Researcher: A tryptophan stands out from one helix of our target, a nucleotidyltransferase domain-containing protein from Bacillales. The binder is a nanobody, numbered sequentially rather than by an antibody scheme.

Target: MARTEAEIREMIKQYVNALEREISVKRVILYGSYAKGTATNDSDIDIAVESNDFSDHYLKEWQRLYRYVWKSGADPLLEPRPLLRDSEPFMTEEILKTGKVIYEADKETALPD

Starting binder: EVQLVESGGGLVQPGGSLRLSCAASGRTLSNVYDGWFRQAPGKGRELVASILLKFNLTYYPDSVEGRFTISRDNAKRMVYLQMNSLRAEDTAVYYCAALYRIGPGSKKLYWGQGTQVTVSS

Backbone model:
């Protein structure tokens, strides 16, 4: 069975708490099969991380995000990427269009239903 | 089916070195990630080394940085952990783990059975 949204939100809360030691996280957007409702137990947990603290160096920012998957104890299926418009403009537009915001820093809680 | 088997554990004095090996066998799948974890009695499982193959990116926590090195031999389907300058707090059961792609957007994590490393004076 795929992870529930509650399980994912708890994982992301822990991940963001760890990541905030280095950068401010504006939003985390769930995309891919979990956002489409087609996820299975073996599906990637695809997230895009939005931050005003990212440089335009995609590889370095991706390495930073990945380091915190393991430091936070998150599920190894968690697949983070930085949301960088200049590096991947079409992917960024798709994520923003079809993704589901599951964390937002200007609110202390996950998105209300 | 993928199977992972660790070897190379044992008893070692503080300051010594050990090299752990992890042999993969069975079904050939696209390897995504290799990692080494450890678990001391009464503690949770802790990552001590990893490599993401896509970018050849390694990660080590501060507790082992500079002392432990993960490496691979693709031809032999082997993953290694070189552990130097061992300390009493490195005593644990060490597990290898490997993440493989099993289909579009799908991956599965496999674990070895573990090998004991004991560092004592």
């Amino acid at each position: 069975m795929a992870r529930t949204e509650a399980e994912i939100r708890e994982m992301i809360k822990q991940y963001v708490n760890a990541l905030e030691r280095e950068i401010s996280v504006k939003r985390v957007i769930l995309y891919g099969s979990y956002a489409k409702g087609t996820a299975t137990n073996d599906s990637d947990i695809d997230i895009a991380v939005e931050s005003n603290d990212f440089s335009d160096h995609y590889l370095k920012e991706w390495q930073r995000l990945y380091r915190y998957v393991w430091k936070s104890g998150a599920d190894p299926l968690l697949e983070p990427r930085p949301l960088l418009r200049d590096s991947e403009p079409f992917m960024t537009e798709e994520i923003l269009k079809t993704g589901k915001v599951i964390y937002e820093a200007d609110k202390e809680t996950a998105l209300p239903d | 089916e993928v199977q992972l088997v660790e070897s190379g554990g044992g008893l070692v004095q503080p300051g010594g070195s050990l090299r752990l090996s992890c042999a993969a066998s069975g079904r050939t799948l696209s390897n995504v990630y290799d990692g080494w974890f450890r678990q001391a009695p009464g503690k949770g499982r802790e990552l001590v080394a990893s490599i993401l193959l896509k970018f050849n990116l390694t990660y080590y926590p501060d507790s082992v940085e500079g002392r432990f090195t993960i490496s691979r031999d693709n031809a032999k389907r082997m993953v290694y952990l070189q552990m130097n300058s061992l300390r009493a707090e490195d005593t644990a059961v060490y597990y290898c783990a490997a993440l493989y792609r099993i289909g579009p957007g799908s991956k599965k994590l496999y674990w070895g059975q573990g090998t004991q490393v004991t560092v004592s004076s």

How do they meet?

Modeller: Every structure and outcome here is a computed prediction, with no laboratory measurement behind it. That tryptophan, the target's Trp70, contacts binder Tyr33, Leu47 and Tyr59. The binder's CDR2 lies along the same helical face, from target Leu59 to Lys71, while CDR3 reaches an acidic patch formed by target Asp42, Asp44 and Glu79.

Researcher: Would the binder bind better or worse after Tyr33Trp/Phe55Tyr/Tyr59Pro?

Modeller: Worse, by prediction. In the incumbent, Tyr33 in CDR1 rests against target Tyr66 and Trp70. In CDR2, Phe55 meets target Leu59 and Trp62, and Tyr59 meets Arg67, Trp70 and Lys71. The candidate has no reliable pose. Proline removes a ring and may distort the strand, but three simultaneous mutations leave the cause open.

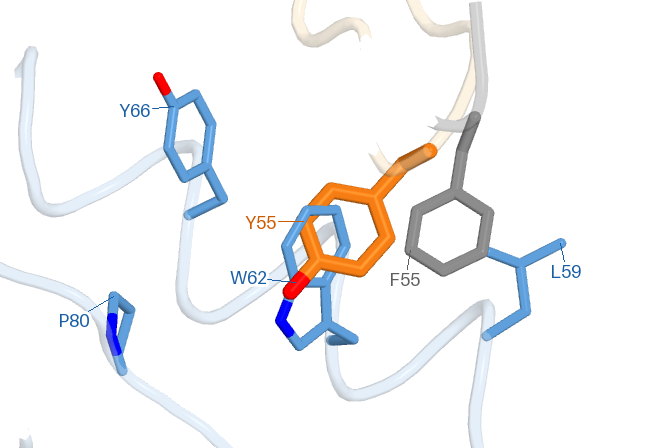
Phe55Tyr overlaid on the earlier pose near target Leu59, Trp62 and Tyr66, with the old side chain gray, the new one orange and target residues blue. Throughout, dashed lines are the polar contacts of just the one model drawn; the description keeps to bonds found in a majority of the models.

Researcher: Would Ile102Lys tighten or loosen the grip on the target?

Modeller: Loosen it, the prediction says. Ile102 in CDR3 lies against target Asp42, and with lysine the binder cannot be placed confidently. Putting a positive charge beside an aspartate sounds attractive, but the branched, nonpolar shape may matter more here.

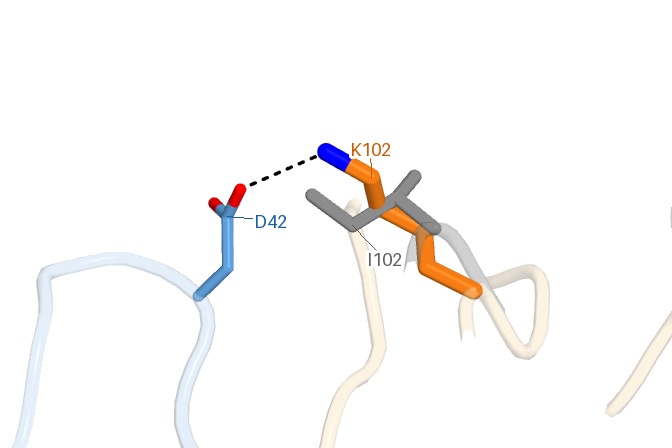
Ile102Lys beside target Asp42.

Researcher: Should Phe55Tyr alone go into the affinity-maturation round?

Modeller: No; it seems to undermine predicted binding. Phenylalanine sits against target Leu59 and Trp62, whereas tyrosine yields no dependable pose. The only addition is a hydroxyl, so I infer that this greasy spot accommodates a polar group poorly.

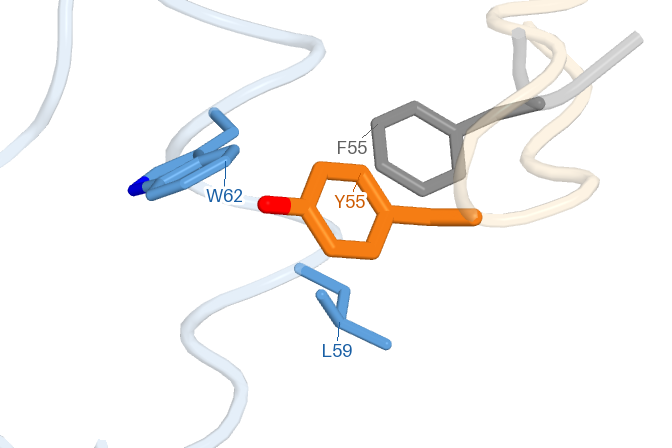
Phe55Tyr with target Leu59 and Trp62.

Researcher: Could Gly105Leu give the binder a tighter hold?

Modeller: No, a looser hold is expected. Gly105 in CDR3 makes a backbone-to-backbone hydrogen bond with target Asp44. The leucine candidate has no trustworthy pose to inspect, though a hydrophobic side chain is plausibly a poor neighbor for carboxylates.

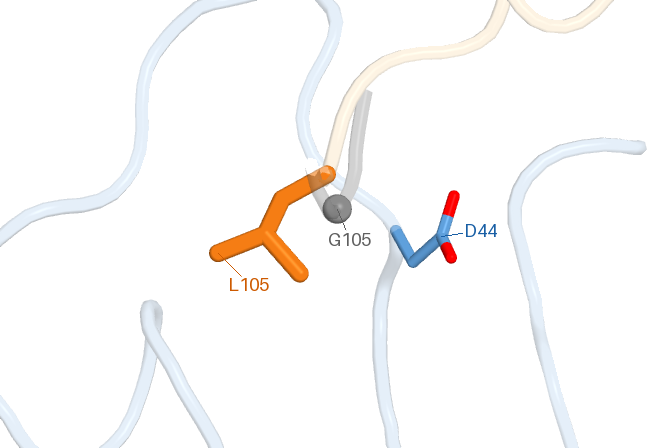
Gly105Leu next to target Asp44.

Researcher: Would Tyr33Ser be a step backward for this binder?

Modeller: Yes, predicted binding worsens. The tyrosine ring contacts target Tyr66 and Trp70, and with serine the docking becomes uncertain. This incumbent probably depends on that aromatic packing, which so short a side chain cannot supply.

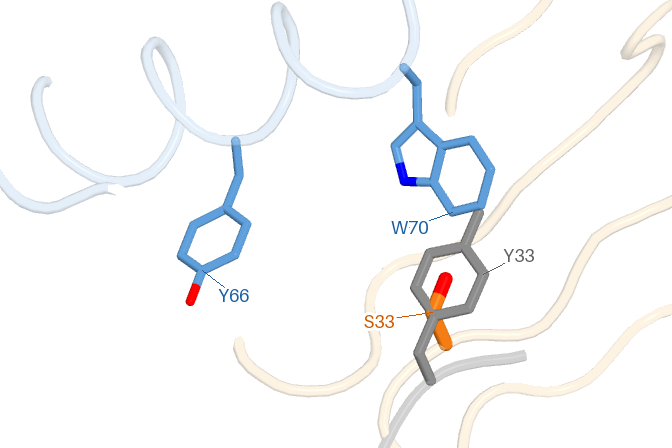
Tyr33Ser facing target Tyr66 and Trp70.

Researcher: Would the nanobody bind better or worse after Leu52His?

Modeller: Worse, apparently, in the model. Leu52 in CDR2 leans on target Tyr66, and the histidine version finds no convincing placement. Imidazole brings polar nitrogens that need partners, which the face of a tyrosine ring may not offer.

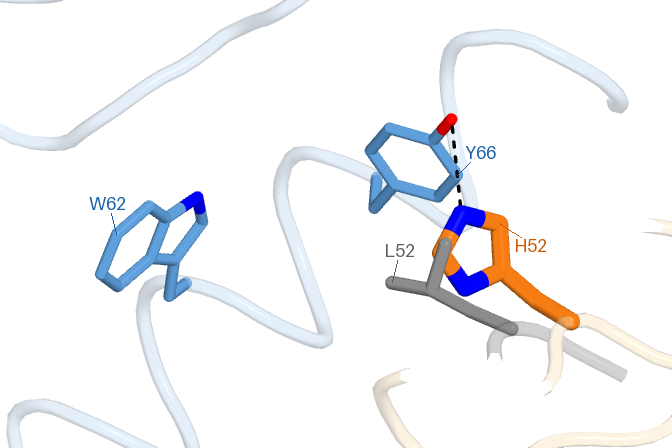
Leu52His near target Trp62 and Tyr66.

Researcher: Would Leu57Lys tighten the grip or loosen it?

Modeller: It is predicted to loosen it. Leu57, also in CDR2, lies against target Gln63, while lysine leaves the pose unresolved. A positive charge may be unwelcome on a helix that already carries the target's Arg67 and Lys71.

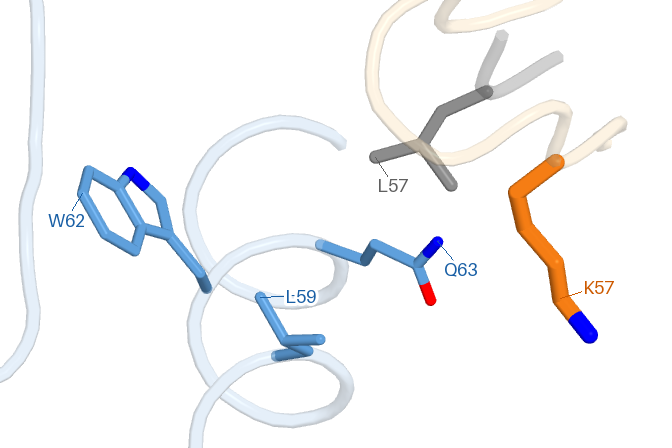
Leu57Lys near target Leu59, Trp62 and Gln63.

Researcher: Does Leu52Lys belong in the maturation round?

Modeller: No; computed binding suffers. Leucine's contact with target Tyr66 again gives way to an uncertain pose. Histidine and lysine differ in shape but are both polar, which suggests this position prefers a nonpolar side chain.

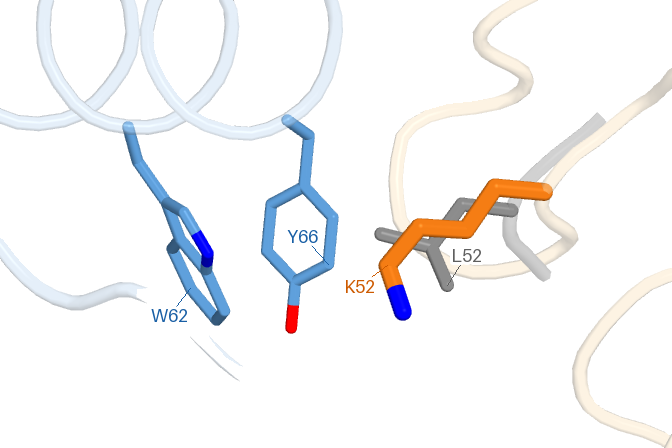
Leu52Lys near target Trp62 and Tyr66.

Researcher: Could Tyr33Asp/Leu52Gly/Ile102Leu strengthen the hold?

Modeller: No, the modelled hold is looser. The mutations strip away both side chains touching target Tyr66, one of which also meets Trp70, and reshape the one against Asp42. No reliable pose emerges. Lost packing is a reasonable guess, but I cannot separate the three effects.

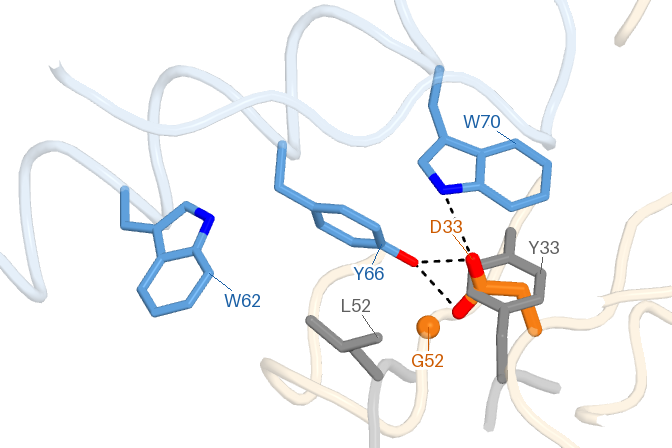
Tyr33Asp and Leu52Gly with target Trp62, Tyr66 and Trp70.

Researcher: Would Ser50Gly/Gly105Lys/Lys108Arg be a step backward?

Modeller: No, a predicted step forward, and this candidate becomes the incumbent. Ser50 in CDR2 only grazes target Trp70, and glycine makes no consistent contact in this model. In CDR3, Lys105 keeps the backbone hydrogen bond to target Asp44 and adds salt bridges to Asp44 and Asp46. Arg108 pairs with target Asp42, where lysine had no lasting partner.

Charge pairing with the acidic patch is a plausible explanation, although no single mutation can take the credit. We do learn that position 105 can carry a side chain, so leucine's trouble was probably more than the loss of glycine.

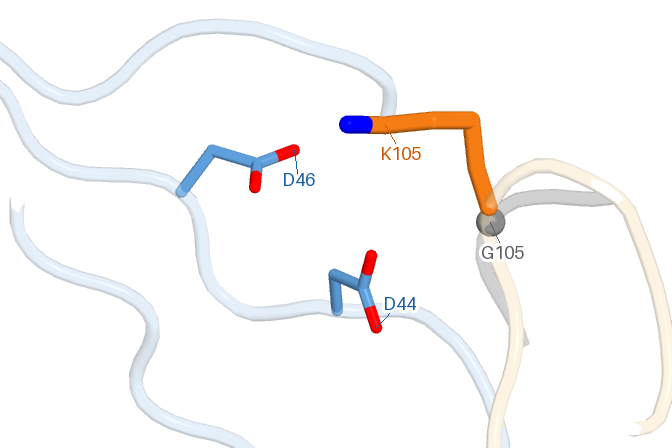
Gly105Lys with target Asp44 and Asp46.

Researcher: Would that new incumbent bind better or worse after Leu109Gln?

Modeller: Better, as computed, so the mutation is carried forward. Position 109 in CDR3 only brushes target Pro76, whether it holds leucine or glutamine. The contacts do not explain the gain.

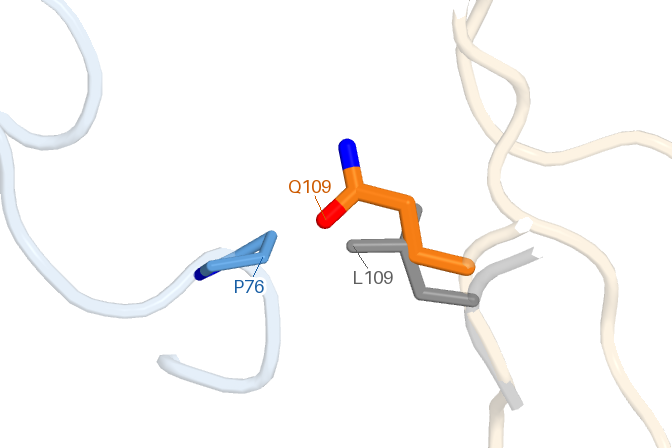
Leu109Gln near target Pro76.

Researcher: Would Tyr59Lys tighten or loosen the grip?

Modeller: Loosen it, according to the model. Tyr59 now spans target Trp70 and Lys71. Lysine still lies against Trp70 and hydrogen bonds to its backbone, but loses the Lys71 contact. One new hydrogen bond seems poor compensation for a broad ring, especially with like charges nearby.

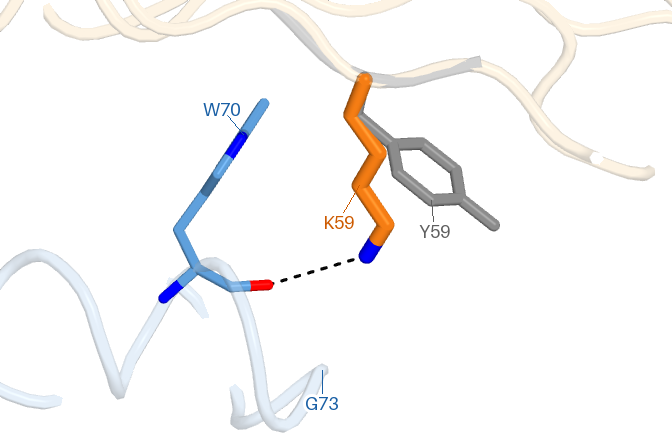
Tyr59Lys near target Trp70 and Gly73, with the old binder overlaid on the new pose.

Researcher: Should Gly50Asp go into the maturation round?

Modeller: No; it seems to undermine predicted binding severely. In the current incumbent, Gly50 just skims target Trp70. Aspartate forms a salt bridge with target Arg67, and binder Tyr59 gains contact with that arginine too. However, binder Leu47, Leu52 and Leu57 all lose their packing on Trp70. The ion pair apparently costs the tryptophan its hydrophobic cradle.

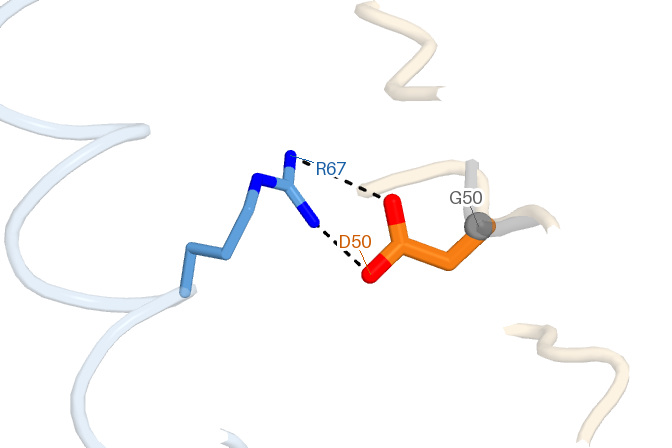
Gly50Asp with target Arg67, the old binder overlaid on the new pose.

Researcher: Could Tyr33Ser, on the present incumbent, give a tighter hold?

Modeller: Yes, a much tighter predicted hold, and we keep it. By now Tyr33 makes only glancing contact with target Trp70, as does serine. Elsewhere, binder Lys107 gains a hydrogen bond to the backbone of target Leu77.

The same mutation fared worse in the starting design, where the ring lay against both Tyr66 and Trp70. With that role gone, removing its bulk may let the binder settle more closely. A mutation's effect can reverse once the surrounding interface changes.

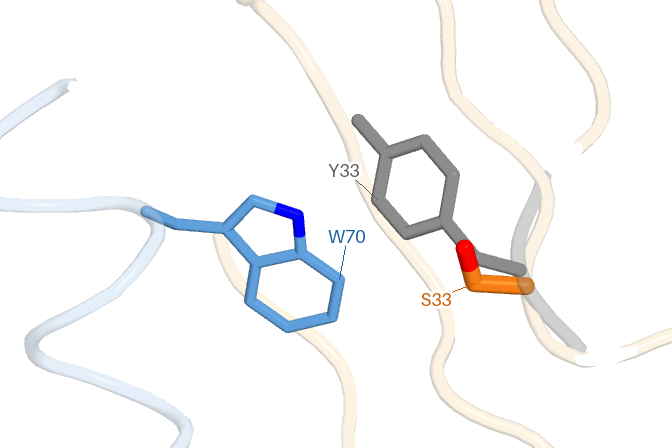
Tyr33Ser beside target Trp70.

Researcher: Would Leu57Trp set the binder back?

Modeller: Yes, expected binding worsens. Leucine bridges target Gln63 and Trp70. Tryptophan keeps Trp70 and reaches Tyr66 and Arg67, but gives up Gln63. Touching more residues need not mean fitting better, and with the lysine result, this suggests a preference for a compact hydrophobic side chain.

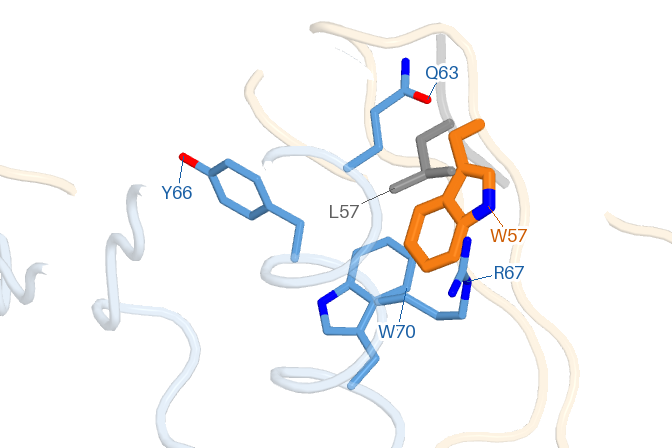
Leu57Trp among target Gln63, Tyr66, Arg67 and Trp70.

Researcher: Would the binder bind better or worse after Ile51Leu?

Modeller: Neither; predicted binding is similar, and the incumbent stays. Both side chains at this CDR2 position have only marginal contact with target Trp70, so exchanging isomers probably changes little that the target encounters.

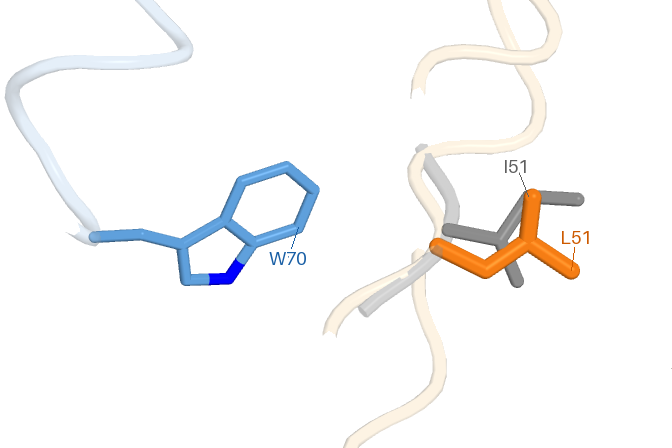
Ile51Leu near target Trp70.

Researcher: Would Phe55His tighten or loosen the grip?

Modeller: Loosen it, in the prediction. Phe55 now nestles against target Trp62, Gln63 and Tyr66, whereas histidine contacts only Leu59. Binder Leu52 picks up Trp62, but CDR3 loses the salt bridge from Arg101 to target Glu79 and the hydrogen bond from Lys107 to target Leu77. As with tyrosine, a more polar ring seems to suit this spot poorly, and the disturbance appears to spread across the interface.

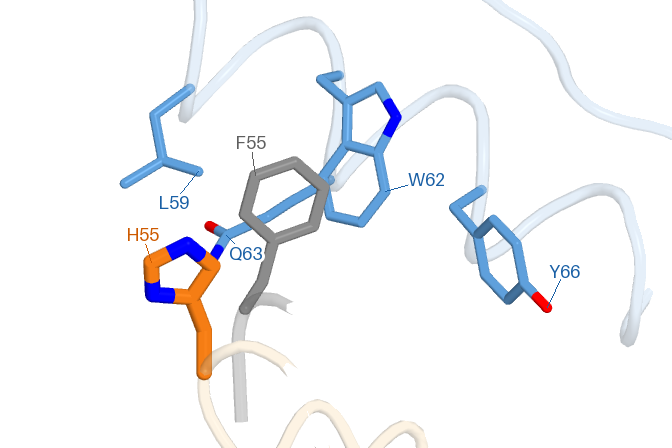
Phe55His among target Leu59, Trp62, Gln63 and Tyr66.

Researcher: Should Gly50Leu go into the maturation round?

Modeller: No; predicted binding falls sharply. Glycine lightly touches target Trp70, and leucine leaves no credible pose. Since both a charged and a nonpolar replacement fare far worse, the likely problem is size: the tryptophan seems to need that space.

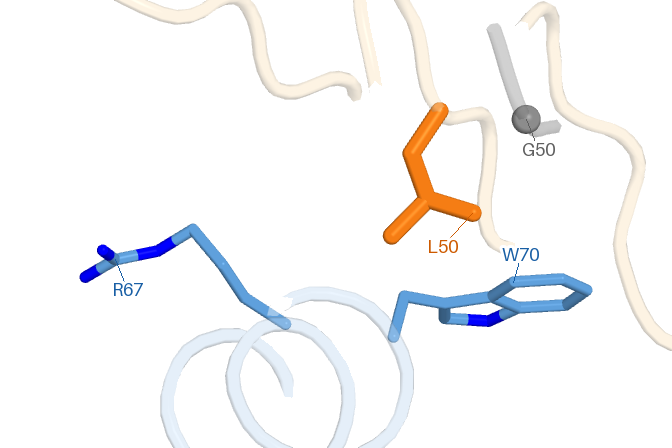
Gly50Leu near target Arg67 and Trp70.

Researcher: Which design is best overall?

Modeller: The one carrying Tyr33Ser/Ser50Gly/Gly105Lys/Lys108Arg/Leu109Gln. Its predicted binding is far better than the start's, and its interface is modelled with confidence.

Final binder: EVQLVESGGGLVQPGGSLRLSCAASGRTLSNVSDGWFRQAPGKGRELVAGILLKFNLTYYPDSVEGRFTISRDNAKRMVYLQMNSLRAEDTAVYYCAALYRIGPKSKRQYWGQGTQVTVSS

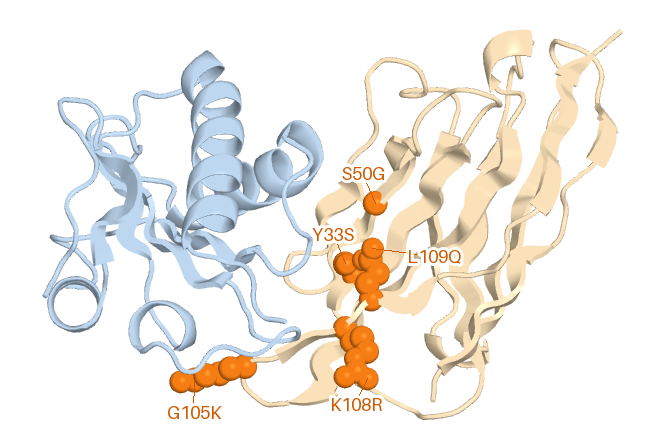
The whole final complex, with the target pale blue, the binder pale orange and side chains that differ from the start shown as orange spheres.

Researcher: What does this target want from a binder?

Modeller: On the helical face, the predictions favor nonpolar packing with room for target Trp70. Binder Leu47, Leu52, Leu57 and Tyr59 surround it, while Phe55 covers target Trp62, Gln63 and Tyr66. They favor glycine at binder position 50, and serine at 33 once the other mutations are present.

At the acidic patch, they favor a basic CDR3. Binder Arg101 and Lys107 pair with target Asp44 and Glu79, and Arg108 with Asp42. Backbone hydrogen bonds join binder Lys105 to target Asp44 and binder Lys107 to target Asp42. Isoleucine is preferred to lysine at 102, and glutamine to leucine at 109, the latter for no clear reason.

The predictions disfavor larger side chains at binder position 50, polar replacements at 52 and 55, lysine or tryptophan at 57, loss of the ring at 59 and leucine at 105. They also warn against buying a salt bridge at the expense of the packing around target Trp70.